Design review of a minibinder against a Bernardetia T9SS protein

The target was the T9SS type A sorting domain-containing protein from Bernardetia sp., possibly a single domain of it.

Target sequence: LLVYPNPIQDVVKVKSKDKILAIDILNVQGQVVSSVQNSNTIKLNNVAKGMYLLKVTTDKGIQTKRIVKE

Starting binder: EELSEEEFQEMREMLLEFAATNLELYKKNRRRFTRRQAINSFETIYSIIYSSYVANEEPTEETKERFRRQRERMLRRFERRLDEVERS

The two are predicted to dock like this:
Amino acid sequence: LLVYPNPIQDVVKVKSKDKILAIDILNVQGQVVSSVQNSNTIKLNNVAKGMYLLKVTTDKGIQTKRIVKE
Amino acid sequence: EELSEEEFQEMREMLLEFAATNLELYKKNRRRFTRRQAINSFETIYSIIYSSYVANEEPTEETKERFRRQRERMLRRFERRLDEVERS
Repeated sequence: LLVYPNPIQDVVKVKSKDKILAIDILNVQGQVVSSVQNSNTIKLNNVAKGMYLLKVTTDKGIQTKRIVKE
Repeated sequence: EELSEEEFQEMREMLLEFAATNLELYKKNRRRFTRRQAINSFETIYSIIYSSYVANEEPTEETKERFRRQRERMLRRFERRLDEVERS
């Protein structure tokens, strides 16, 4: 699972060997603050700076990664 | 497939970072972010991250037990941190 750009500002792009079904951005409380379906790109321009959990749902399961919006 | 030791430590470190941030939110405003909410947040984040590590295959009984012990230890540690904040 590749997540870019690094550093992250207004957009997160995801590259996966598996088919991407959804991307969710969760705050540290586990609440979804942004979500897209059937896309490898999610915008963060309306998301406050800070630490988030990136949850990528694929046809093979769930992948997670810590991200920081700057 | 079974997690490597490196993968297990990466998961642990990620969870510690989220727990630390969660604790800071609790310190800043216990009226808006209660103890119950802090514990629920920890458990929610743990469950999501755990799912990503076991998503493709049933883990061995050894791996399941290792995760169970890890979860218990980390939760007890997090609760002690909450207690410390409440006493200060």

All structures and outcomes described here were computed, and none was measured in an experiment.

Step 1. L25H with F33H did essentially nothing to predicted binding and was not kept. On binder helix 1, L25 had grazed target V28 and Q29, whereas H25 rested against V28. In the binder's loop, H33 kept only a trace of the contact F33 had made with Q29. A small gain may have offset a small loss.

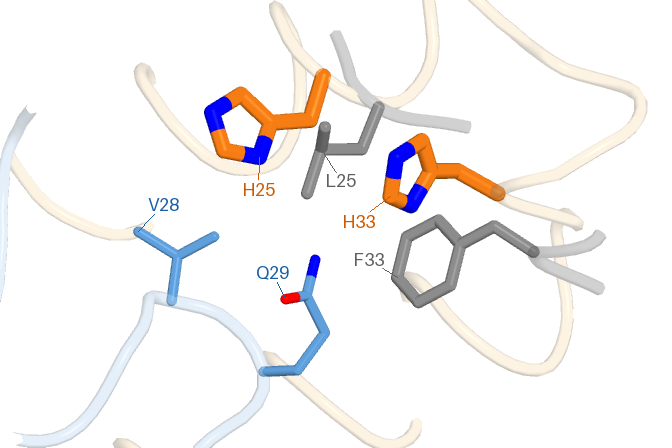
L25H and F33H beside target V28 and Q29, with old side chains gray, new ones orange and target residues blue. Each close-up shows one of several predicted models, with close polar atoms joined by dashes; the text goes by what most predictions agree on, which may be fewer bonds.

Step 2. The predicted effect of I48V with S51G, both on helix 2, was neutral, and the working design stood. The smaller V48 retained target L53 and added L26, while neither serine nor glycine at 51 engaged the target. Binder S52 lost target Q63 and T64, but binder N56 gained a hydrogen bond to the target's I62 backbone, perhaps compensating.

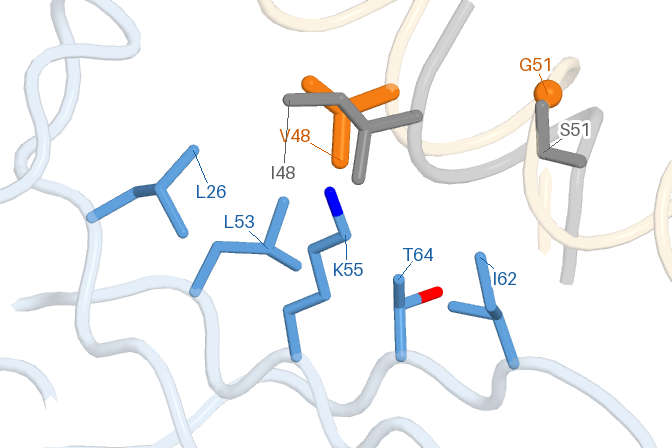
I48V and S51G with target L26, L53, K55, I62 and T64.

Step 3. The predicted affinity with M14L trailed that of the working design, so methionine stayed. From helix 1, M14 had lain against target K65 and R66, while leucine reached only R66. A long, flexible side chain probably followed their aliphatic stems better than a shorter, branched one.

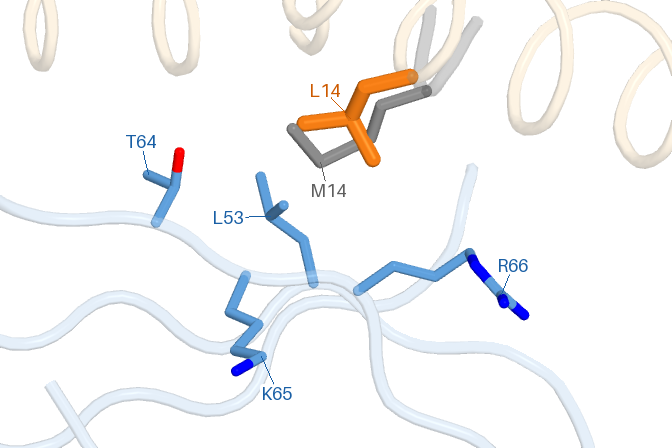
M14L with target L53, T64, K65 and R66.

Step 4. F33A with S52A was best thought of as neutral for predicted binding and was set aside. A33 gave up target Q29. On helix 2, S52 had touched target I62, Q63 and T64 and hydrogen-bonded to T64, while alanine kept only I62. Binder N56 again found the I62 backbone, which may have cushioned these losses.

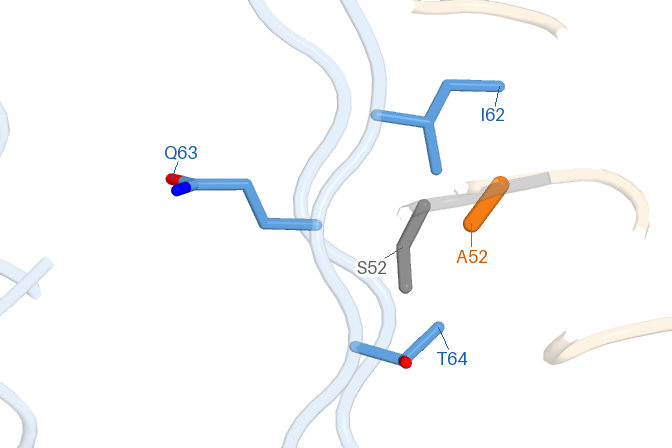
S52A with target I62, Q63 and T64.

Step 5. I49T with S52A sharply reduced predicted binding and was dropped. The binder could no longer be placed reliably, so its new contacts were unknown. I49 on helix 2 had rested against target L53. Since S52A had been tolerated in step 4, the likelier cause was putting a smaller, polar threonine against that leucine, though I49T was never tested alone.

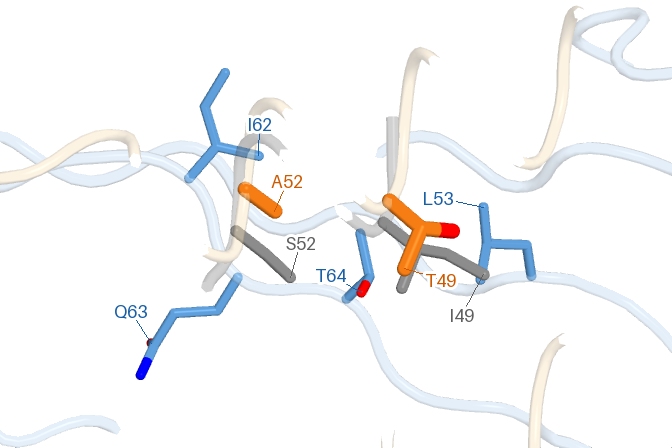
S52A and I49T with target L53, I62, Q63 and T64.

Step 6. The modelled effect of F33Y with S41N was strongly detrimental, and neither was kept. Y33 only brushed target Q29, while N41 on helix 2 touched it as serine had. These contacts did not explain so large a loss. Earlier tolerance of histidine and alanine at 33 cast some suspicion on the extra bulk at 41.

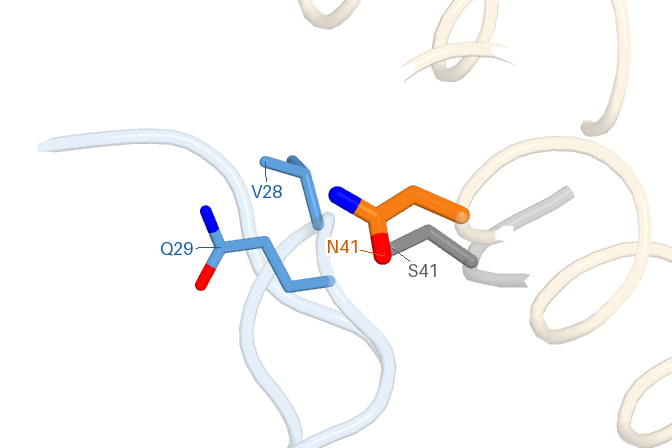
S41N with target V28 and Q29.

Step 7. The predicted affinity with S51E exceeded that of the working design, and the replacement was carried forward. Serine had made no lasting contact, whereas glutamate lay against target I62. No salt bridge appeared, so the benefit plausibly came from the longer side chain covering the isoleucine with its methylene groups.

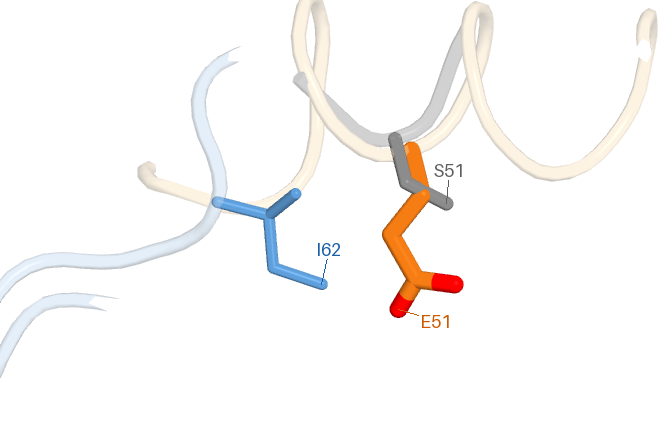
S51E beside target I62.

Step 8. F18N amounted to a severe downgrade in predicted binding and was discarded. From helix 1, F18 had spanned target V28, M51, Y52, L53 and R66. With asparagine there, no dependable complex emerged. A small polar amide was presumably a poor substitute for an aromatic ring on this largely hydrophobic patch.

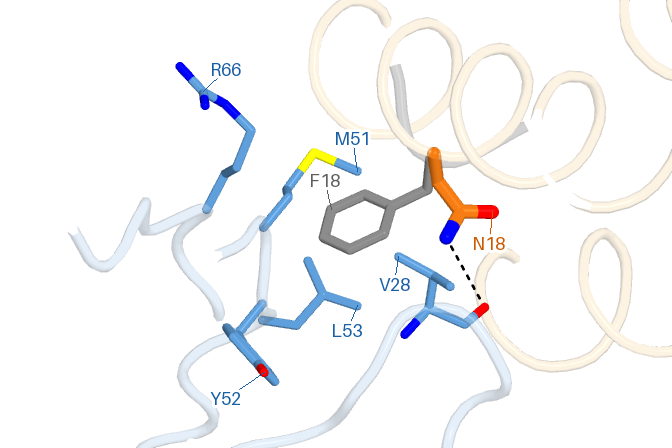
F18N with target V28, M51, Y52, L53 and R66.

Step 9. F18I with I45T lowered predicted binding and was not adopted. I18 held target V28, M51 and L53 but lost Y52 and R66. On helix 2, T45 traded the isoleucine's contacts with target V28 and G30 for Q29 and L53. Binder M14 moved onto L53 as I48 left it, and binder N22 bonded to the V28 backbone. The rearrangement apparently could not make up for the reduced hydrophobic bulk.

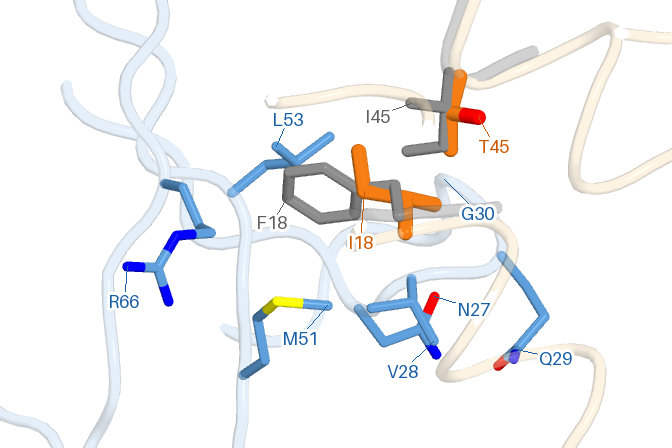
F18I and I45T with target V28, Q29, G30, M51, L53 and R66.

Step 10. The predicted effect of F18E with E51V was severely harmful, and the working design was retained. No trustworthy binding arrangement remained. Placing a carboxylate on the hydrophobic patch probably did most of the damage, despite target R66 nearby, although removing the binder glutamate that had covered target I62 may have contributed.

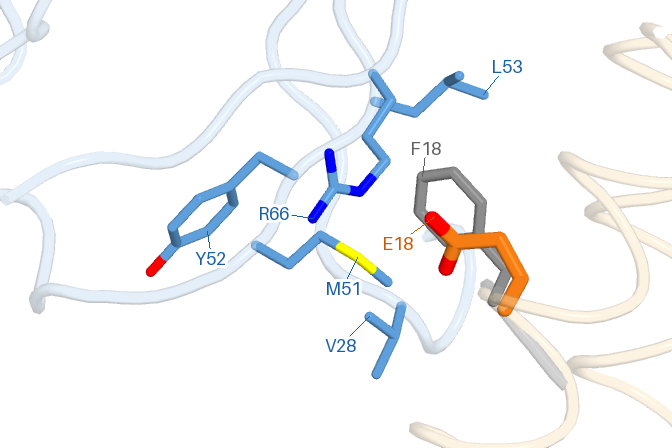
F18E, laid onto the earlier design's pose, with target V28, M51, Y52, L53 and R66.

Step 11. The computed affinity with T21A and Q37K surpassed that of the working design, and both were carried forward. On helix 1, A21 kept target V28 but released M51. Position 37 on helix 2 engaged the target with neither side chain. Binder N22 and S41 gained hydrogen bonds to the backbones of target V28 and Q29, respectively, and binder L25 settled against Q29. Alanine may have let that target loop sit closer, but its share could not be separated from the lysine's.

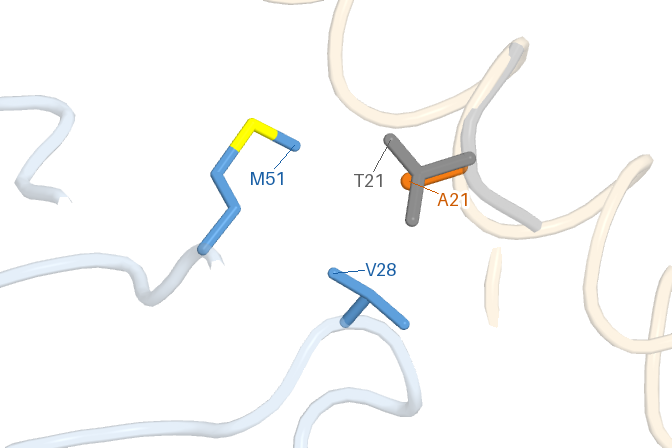
T21A with target V28 and M51.

Step 12. E17D counted as neutral for predicted binding, and glutamate stayed. The shorter acid on helix 1 preserved the contact and salt bridge with target R66 and also touched target M51. Either length seemed able to deliver the charge.

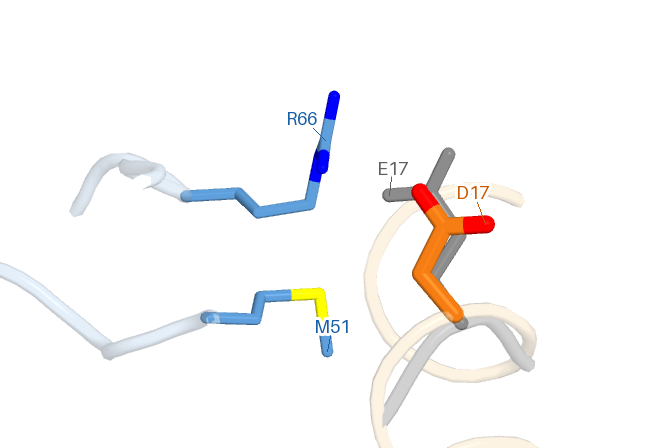
E17D with target M51 and R66.

Step 13. F18V with L25E weakened predicted binding and was rejected. V18 retained only target V28 and L53, and E25 lost the leucine's hold on target V28 and Q29. Binder S41 lost its backbone hydrogen bond, I48 left L53 and S52 loosened from target T64. Binder M14 reached L53 and T64, and N22 bonded to Q29, but these gains apparently did not replace the lost nonpolar coverage.

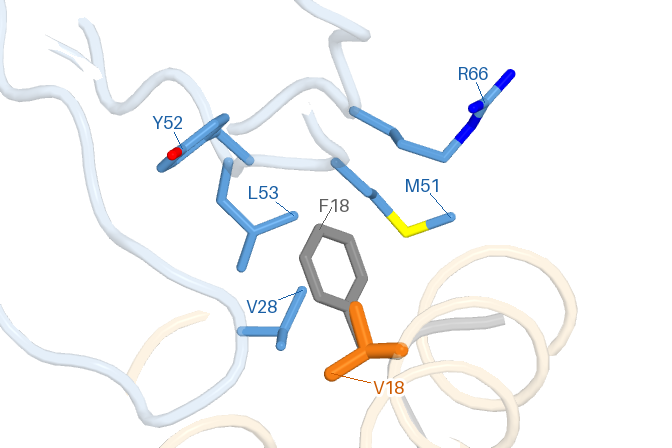
F18V with target V28, M51, Y52, L53 and R66.

Step 14. The modelled effect of S41L with I48Y was heavily unfavorable, so neither advanced. The binder had no credible placement. Leucine displaced a serine that had hydrogen-bonded to the target's Q29 backbone, and tyrosine put a large ring where isoleucine had met target L53. Crowding at either site was plausible.

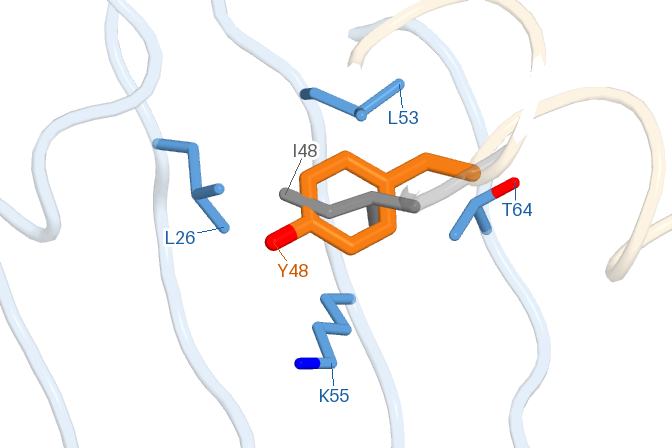
I48Y with target L26, L53, K55 and T64.

Step 15. The predicted affinity with F18D and S52Q fell far below that of the working design, and the pair was dropped. The complex was too uncertain to show new contacts. Aspartate repeated the pattern of polar residues at binder position 18, while glutamine may have been too long for the place serine had occupied against target I62, Q63 and T64.

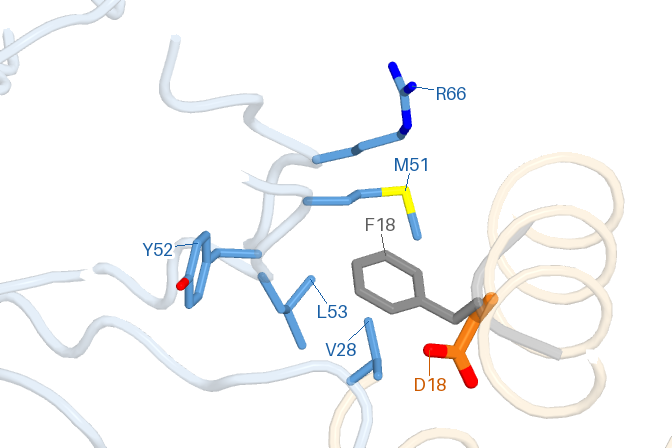
F18D, laid onto the earlier design's pose, with target V28, M51, Y52, L53 and R66.

Step 16. N22L with L25W represented an upgrade in predicted binding and entered the working design. On helix 1, L22 gave up the hydrogen bond to the target's V28 backbone and only skimmed V28 and Q29. W25 lay against Q29 but left V28, as did binder I45. Binder S52 gained a hydrogen bond to the target's T64 backbone. That bond or extra nonpolar cover over the loop may have helped, but the contacts gave no clear explanation.

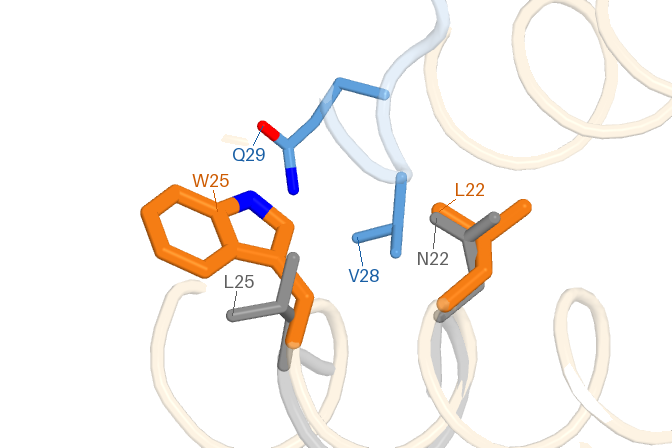
L25W and N22L with target V28 and Q29.

Step 17. E51P with N56Y reduced predicted binding and was not kept. On helix 2, P51 lost the contact with target I62, and Y56 lost the asparagine's hydrogen bond to that residue's backbone. The bond from binder S52 to the target's T64 backbone also disappeared. Proline may additionally have distorted the helix.

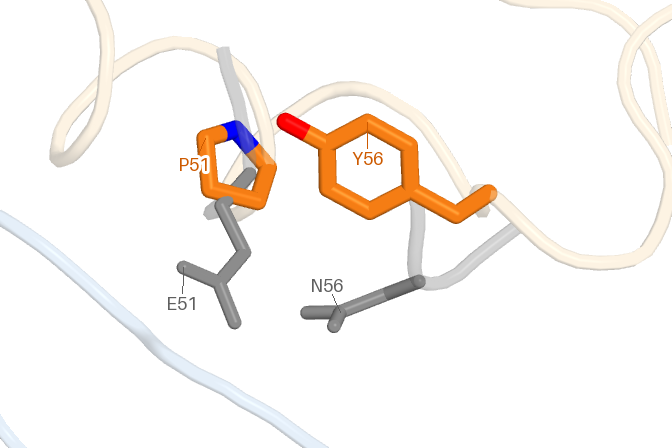
N56Y and E51P, with the old binder laid onto the new pose and no target residue close enough to be drawn.

Step 18. The predicted effect of W25L with T34G was neutral, leaving the working design unchanged. Leucine touched target Q29 as tryptophan had, and binder loop position 34 stayed clear of the target. Binder L22 and I45 gained target V28, while S41 lost its bond to the Q29 backbone and I48 left target K55. Tryptophan therefore seemed dispensable with L22 present.

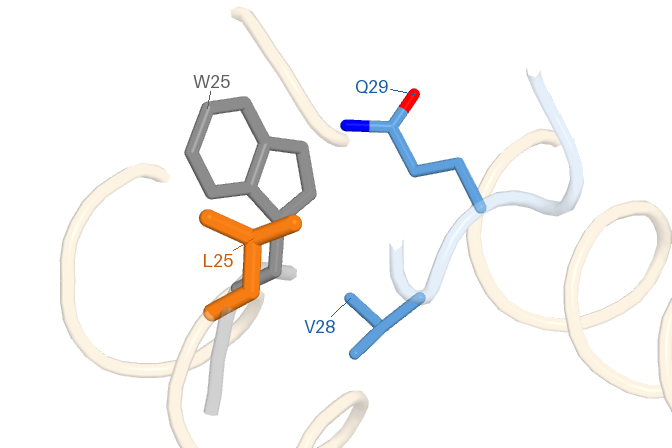
W25L with target V28 and Q29.

The best design came from step 16 and carried T21A, N22L, L25W, Q37K and S51E. It was predicted to bind far better than the start, with a confidently modelled interface.

Final binder: EELSEEEFQEMREMLLEFAAALLEWYKKNRRRFTRRKAINSFETIYSIIYESYVANEEPTEETKERFRRQRERMLRRFERRLDEVERS

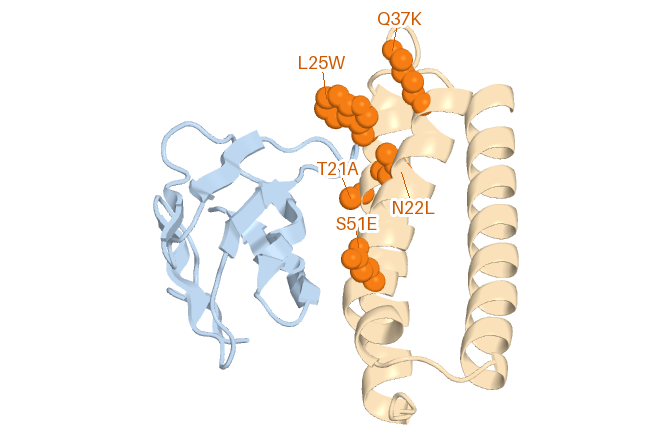
The final complex, with the target pale blue, the binder pale orange and side chains that differ from the start as orange spheres.

Above all, the predictions favored phenylalanine at binder position 18, covering target V28, M51, Y52, L53 and R66. Variants with smaller hydrophobic residues there fared worse, and those with polar or acidic ones fared far worse. Around it, they favored methionine at 14 against target K65, an acid at 17 for target R66, and aliphatic residues at 45, 48 and 49 over target G30 and L53.

Along the target's V28 to G30 loop, the preferred combination was alanine at binder 21, leucine at 22, leucine or tryptophan at 25 and serine at 41. Along the target's I62 to T64 strand, it was glutamate at binder 51, a small residue at 52 and asparagine at 56, with S52 and N56 bonding to the target backbone. The predictions argued against shortening M14 and, on evidence from paired replacements only, against bulk at 41, 48 or 52, threonine at 45 or 49, glutamate at 25, proline at 51 and tyrosine at 56.